The binder covers a surface built around an exposed strand edge, with aromatic side chains and a leucine-rich helical patch alongside. This surface belongs to a histone-lysine N-methyltransferase SUV39H1-A-like protein from Acropora, and the starting design is a 64-residue minibinder with three helices and one strand. Every structure here is modelled, and every verdict on binding is a prediction from the modelled interface, not a measurement.

Target sequence, possibly a single domain: ENKYLVKWKGYSSFENTWEPEEHLSPLLLRYFASPKPELAIIQENVDRLRHNILECLRHKSPEQRITMEFRQDVFKYLFHSKGRKLPEKNWTLYEEGDFSKCQIPNQWNCVFDKHGDGYRMRFPVKMRTLLGLSPKSHVKLGDKVVEKPRVYIEKVSIKFILKYHPHVRYKFHSQC

Starting binder: SELPPPPPPPEIAALREELKKSKGDAALDIAWVVGVVKDTEEGKKIRQEFYRAQRRYRELKEAQ

Computed backbone of the complex, before any changes:
Amino acid sequence: ENKYLVKWKGYSSFENTWEPEEHLSPLLLRYFASPKPELAIIQENVDRLRHNILECLRHKSPEQRITMEFRQDVFKYLFHSKGRKLPEKNWTLYEEGDFSKCQIPNQWNCVFDKHGDGYRMRFPVKMRTLLGLSPKSHVKLGDKVVEKPRVYIEKVSIKFILKYHPHVRYKFHSQC
Amino acid sequence: SELPPPPPPPEIAALREELKKSKGDAALDIAWVVGVVKDTEEGKKIRQEFYRAQRRYRELKEAQ
């Protein structure tokens, strides 16, 4: 039996409820399976993905796994029917061409220094969606500092291998 | 051993009843689905962790 996490419009995600399928209309279930988010929302999430990947590459992180806020309806829209499922739970392999609906500029997945040396994300990559807690934060309550309540947010995790590029040569320069 | 779900606020309880009765696209005006788990031991663990986080959230909210 499936249990569905329902987000109530206008309320905190901590007010979400787990609902059995019979409480949900067919329309909600169809939208969950095949959502069509607004273009501005799609672009916001794609920009966040690109930014996080580039930051990871820029710091030459030894960790080849990053997790970021990313709406799951956007993920479904962009990657529906793409990738190859792995025996590992919830991970799917994606080729560079699977990012075609993201419509992002050239060189979105690489970082280079002024000499052309750098790192690139090696394809295929693993991705999955998940729900996780928001980052810890604090507020002052009078003279006390207390931790703010955390909310569950929609996230994507991506695993990849760095491909080192010594002496890379380019035909064109990006204006990004 | 299983932690029961905290009761929803009256506003949310009313919306849950409205959702059960909703037809067409009116349901998308009040809610959408953000995830799904199977009712396995792993799925139950995920739901239990959510209920613990929800209780902590409400405790802090009341302390404010």

Each variant is made from the current lead, the best design so far, and compared with it.

Binder Ala27, in the second helix, rests against target Leu28. How does A27G change binding? It leaves predicted binding as is. Glycine only grazes target Leu28, but a new hydrogen bond from the backbone of binder Ala26 to target Ser25 may compensate. The starting design remains the current lead.

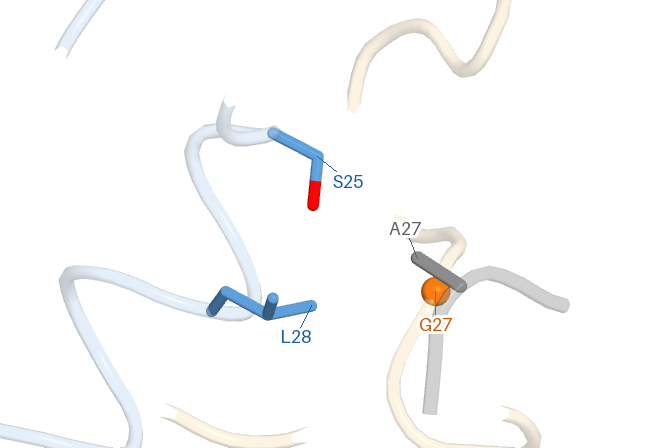
A27G near target Ser25 and Leu28, with the old side chain gray, the new one orange and target residues blue. Dashes in these pictures mark polar contacts in a single prediction; the discussion ignores those that don't recur across predictions.

Binder Leu28, in the second helix, contacts target Leu27, Leu28 and Tyr31, while Gly35 in the binder's strand pairs with the backbone of target Leu5. Does L28M/G35L strengthen binding? No, computed binding stays about the same. Those contacts persist, and the new leucine reaches target Leu5, Leu131 and Glu154. The third helix also meets target Tyr152, though binder Leu19 loses target Leu28. Neither change is kept.

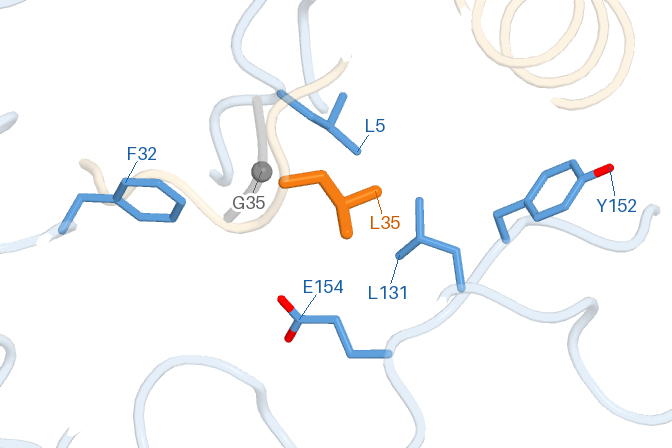
G35L among target Leu5, Phe32, Leu131, Tyr152 and Glu154.

Binder Pro9, in the opening loop, lies against target Glu15. Would P9R tighten or loosen the grip? Neither, the model suggests. Arginine adds a salt bridge to that glutamate, but such pairs often gain little in competition with water. Proline stays.

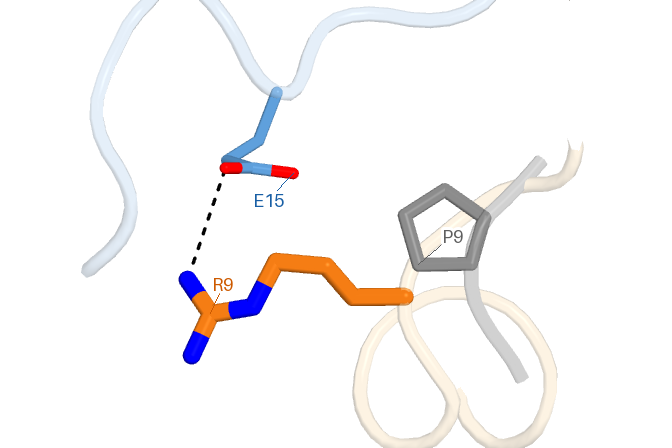
P9R beside target Glu15.

In the binder's third helix, Arg47 contacts target Lys3 and Trp18, and Ala53 just brushes target Phe14. Does R47K/A53Q cost anything in binding? No, it gains predicted binding and becomes the current lead. Lysine keeps the arginine's partners, while glutamine lies against target Arg150 and hydrogen-bonds to its backbone. That new bond is a plausible cause, though neither change is tested alone.

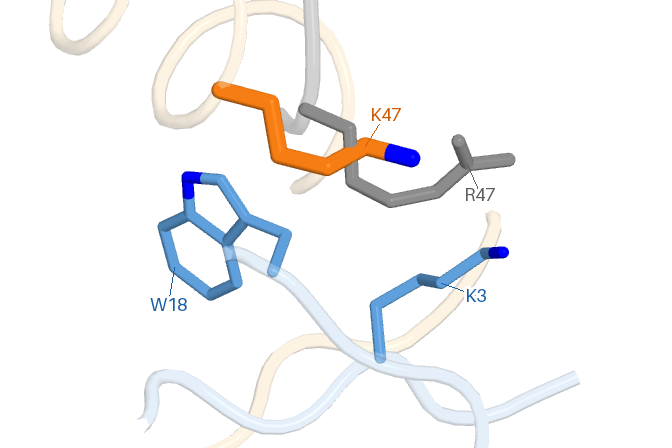
R47K beside target Lys3 and Trp18.

Binder Ile30, ending the second helix, shares a backbone hydrogen bond with target Lys9. Does the I30S variant retain less affinity than the current lead? No, it is predicted to retain about the same. Binder Ala27 and Leu28 lose some packing, but the bond survives, presumably because it needs no particular side chain. The change is set aside.

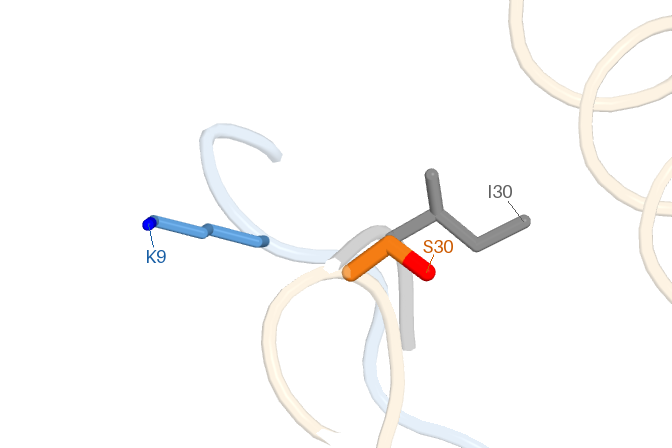
I30S beside target Lys9.

Binder Asp29, in the second helix, scarcely reaches target Lys9. Does D29N leave affinity intact? Yes, modelled affinity is intact. Asparagine makes equally faint contact, suggesting that the negative charge contributes little. Aspartate stays.

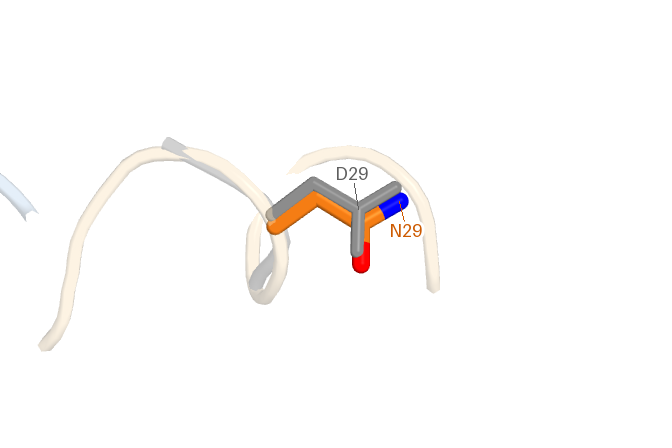
D29N, with no target residue near enough to draw.

Binder Glu49, in the third helix, sits against target Leu133 and Tyr152. What does E49R do to binding? Predicted binding is essentially unchanged. Arginine finds no lasting partner and binder Lys47 loses target Lys3, while binder Tyr57 picks up target Glu15. The glutamate's packing seems dispensable, but the current lead stands.

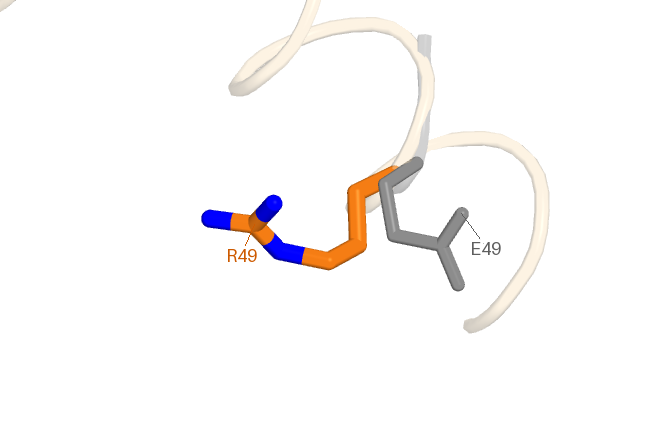
E49R, with the old binder laid onto the new pose and no target residue near enough to draw.

Binder Lys38, in the loop after the strand, skims target Glu1 and Asn2. Does K38H make binding stronger? No, it is expected to stay about the same. Histidine hydrogen-bonds to target Asn2, perhaps too near a mobile chain end to matter. Lysine is retained.

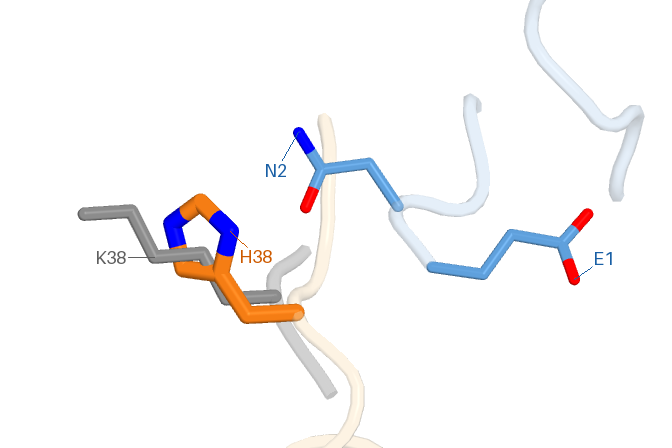
K38H beside target Glu1 and Asn2.

Binder Ser22, in the loop between the first two helices, has only glancing contact with target Ser25. Would S22Y tighten the hold or loosen it? Neither, by prediction. Tyrosine engages that serine no further, so its ring probably finds nothing to cover. The change is dropped.

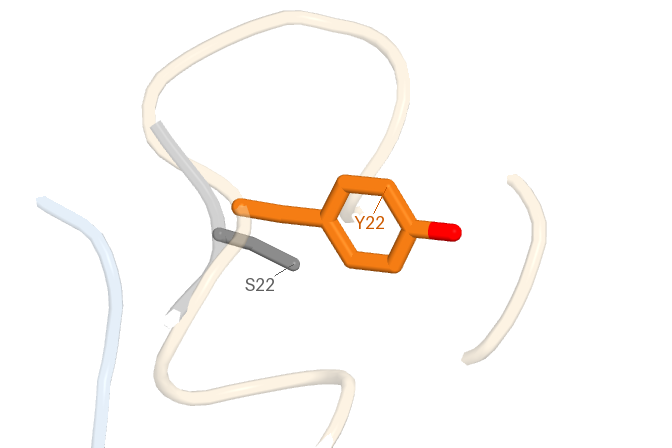
S22Y, with no target residue close enough to show.

Back in the second helix, binder Asp29 still only grazes target Lys9. Does D29T cost any binding? There is no predicted cost; binding holds. Threonine is just as peripheral, and a distant new contact between binder Ala63 and target Leu141 brings no evident benefit. The current lead stays.

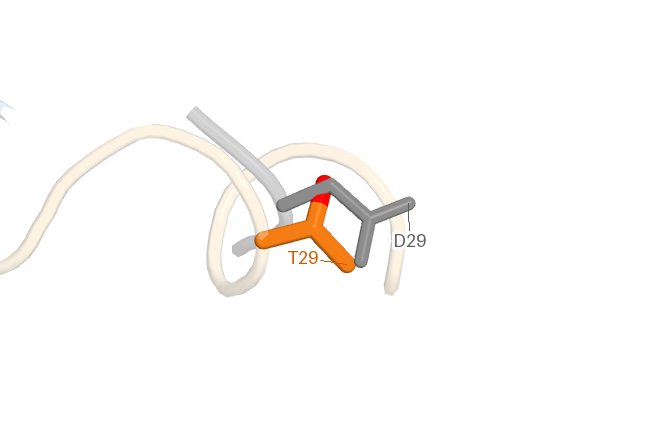
D29T, with no target residue within drawing range.

Binder Asp25, early in the second helix, leans on target Leu27. Does the D25E variant hold less affinity than the current lead? No, computed affinity is much the same. Glutamate keeps both the charge and the partner, which likely explains the tie. It is not carried forward.

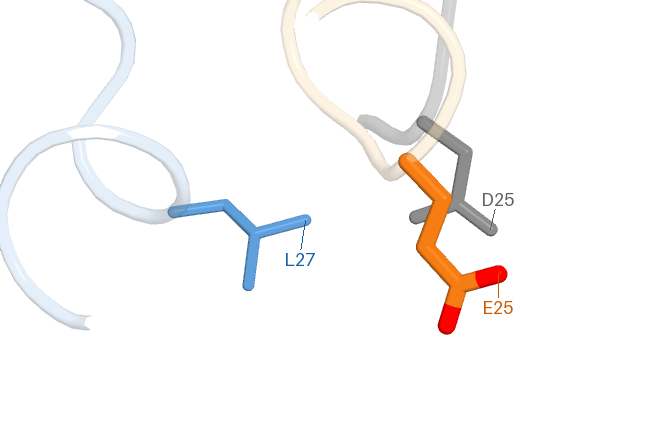
D25E beside target Leu27.

Binder Asp29 lightly touches target Lys9, and binder Gln53 lies against target Arg150, bonding to its backbone. Does D29A/Q53I leave affinity intact? No, predicted affinity drops, and both changes are discarded. Alanine remains marginal, while isoleucine trades target Arg150 for target Phe14 and Leu133. Since the other replacements of binder Asp29 are neutral, losing the glutamine's hydrogen bond is the likelier cause, although this pair cannot prove it.

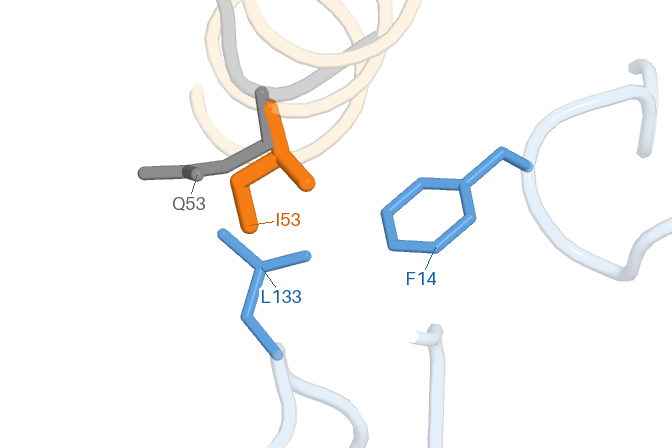
Q53I near target Phe14 and Leu133, with the old binder laid onto the new pose.

Binder Glu11, in the first helix, contacts target Tyr11. How does E11Y affect binding? It leaves modelled binding where it is. The new ring keeps that contact and also touches and hydrogen-bonds to target Glu15, but binder Ala27 loses target Leu28, possibly offsetting the gain. Glutamate stays.

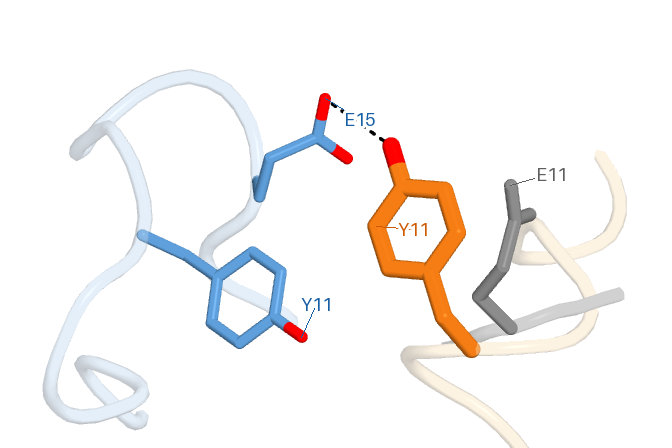
E11Y beside target Tyr11 and Glu15.

Trp32, in the binder's strand, pairs with the backbone of target Lys7 and lies across target Lys7 and Lys9. Does W32Q strengthen binding? Yes, it strengthens predicted binding, and this variant becomes the current lead. Glutamine gives up the packing but keeps the pairing, and the backbone of binder Leu28 gains a hydrogen bond to target Lys9. Removing the bulky ring may let that lysine approach the binder's backbone.

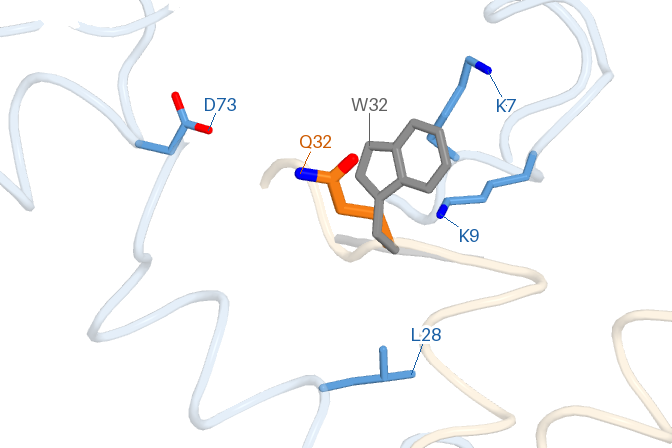
W32Q with target Lys7, Lys9, Leu28 and Asp73.

Binder Ile46, in the third helix, touches target Trp18 and Tyr152. Would I46M tighten or loosen the grip? Likely neither, according to the model. Methionine exchanges target Trp18 for Leu131 and adds a backbone hydrogen bond to target Tyr152. Other contacts appear, including a hydrogen bond between binder Gln32 and target Asp73, so the contacts do not readily explain the tie. Isoleucine is retained.

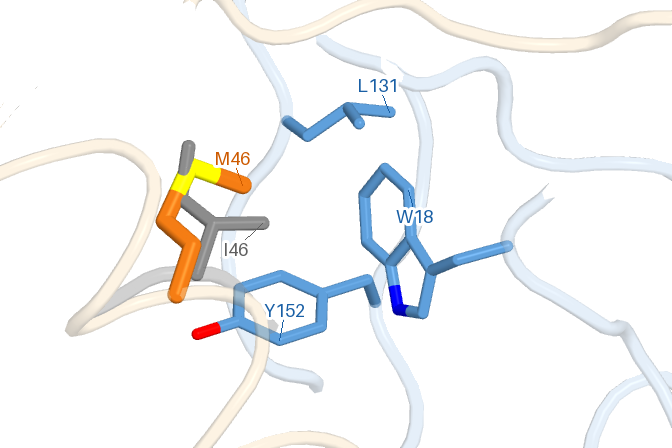
I46M among target Trp18, Leu131 and Tyr152.

In the binder's first helix, Leu15 covers target Trp8 and Tyr11, and binder Leu19 covers target Trp8 and Leu28. Does L15M/L19M sacrifice any binding? No, computed binding holds. The methionines keep those partners, and binder Met19 also reaches target His23 and Leu24. Either hydrophobic side chain seems to cover this patch adequately, and the leucines stay.

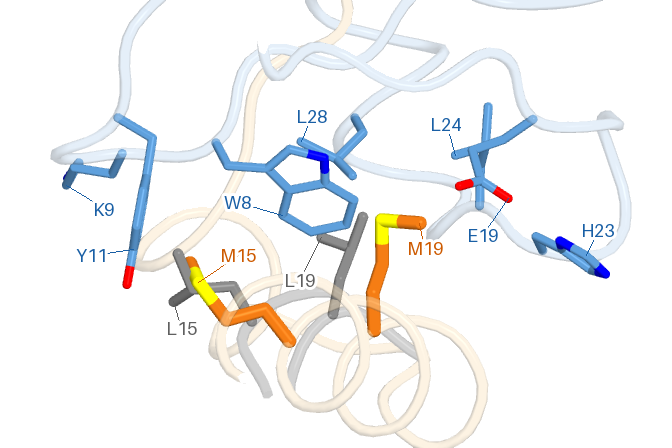
L15M/L19M around target Trp8, Tyr11, His23, Leu24 and Leu28.

Val34, in the binder's strand, pairs with the backbone of target Leu5 and nestles against target Leu5 and Lys7. Does the V34I variant retain less affinity than the current lead? No, its expected affinity is about equal, probably because isoleucine does the same job. Binder Gln32 gains a bond to target Asp73 and binder Phe50 meets target Tyr152, without apparent benefit. Valine stays.

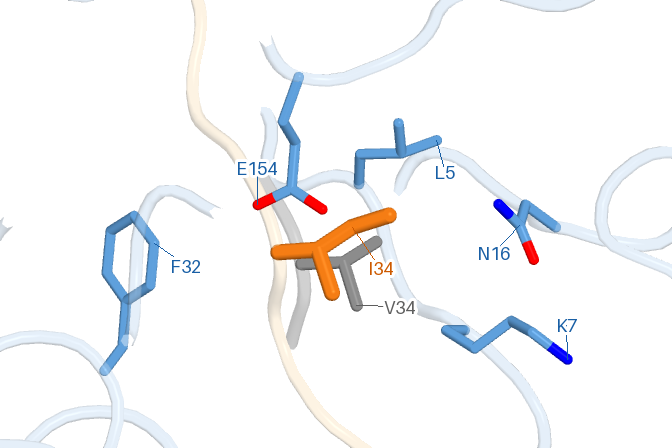
V34I with target Leu5, Lys7, Asn16, Phe32 and Glu154.

Binder Tyr51, in the third helix, rests on target Trp18. Does Y51N leave affinity as it is? No, predicted affinity actually increases, and the change is kept. Asparagine hydrogen-bonds to that tryptophan, although binder Ile46 loses contact with it and binder Asp39 loses its backbone bond to target Glu1. A small polar partner may suit the tryptophan's ring NH better than another bulky ring does.

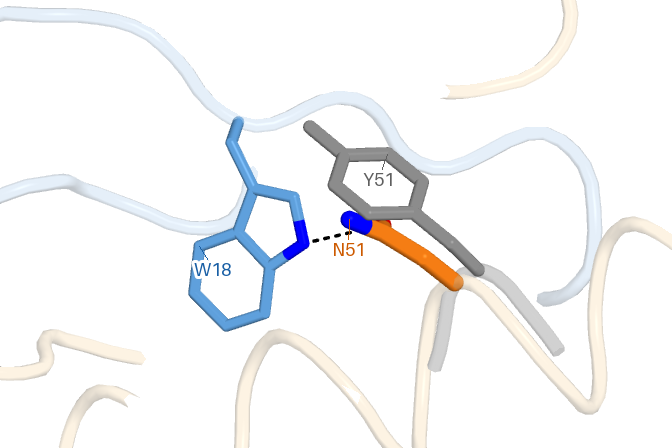
Y51N beside target Trp18.

The best design overall is this variant, carrying W32Q/R47K/Y51N/A53Q. It is predicted to bind far better than the starting design, and its interface is modelled with confidence.

Final binder: SELPPPPPPPEIAALREELKKSKGDAALDIAQVVGVVKDTEEGKKIKQEFNRQQRRYRELKEAQ

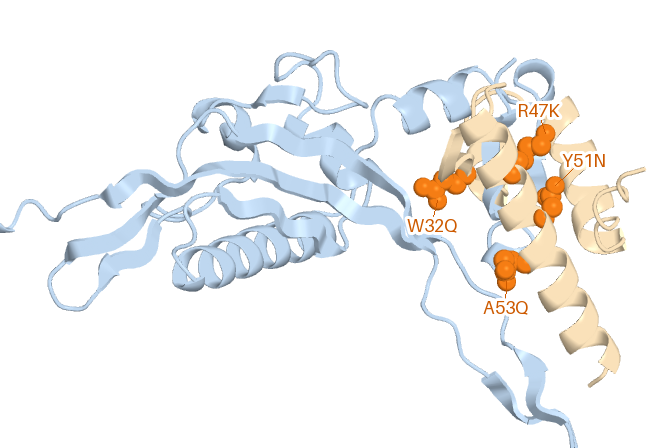
The final complex, with the target pale blue, the binder pale orange and the side chains of W32Q/R47K/Y51N/A53Q as orange spheres.

Against this target, the predictions favor a binder whose residues 30 to 37 pair with the target backbone from Lys3 to Lys9, with binder Val33 and Val36 against target Tyr4 and Phe32. Hydrophobic side chains at binder positions 12, 15 and 19 cover target Trp8, and binder Val37, Lys47 and Phe50 surround target Trp18. Binder Arg16 and Arg58 form salt bridges with target Glu19 and Glu15, respectively, though no variant tests them.

Around that core, the predictions favor amide side chains: glutamine in place of tryptophan at binder position 32, asparagine at 51 to bond with target Trp18, and probably glutamine at 53 to reach the backbone of target Arg150. They argue against restoring the large rings at binder positions 32 and 51 and, less certainly, against isoleucine at 53. Extra hydrophobic bulk and new polar contacts at the rim bring little predicted gain.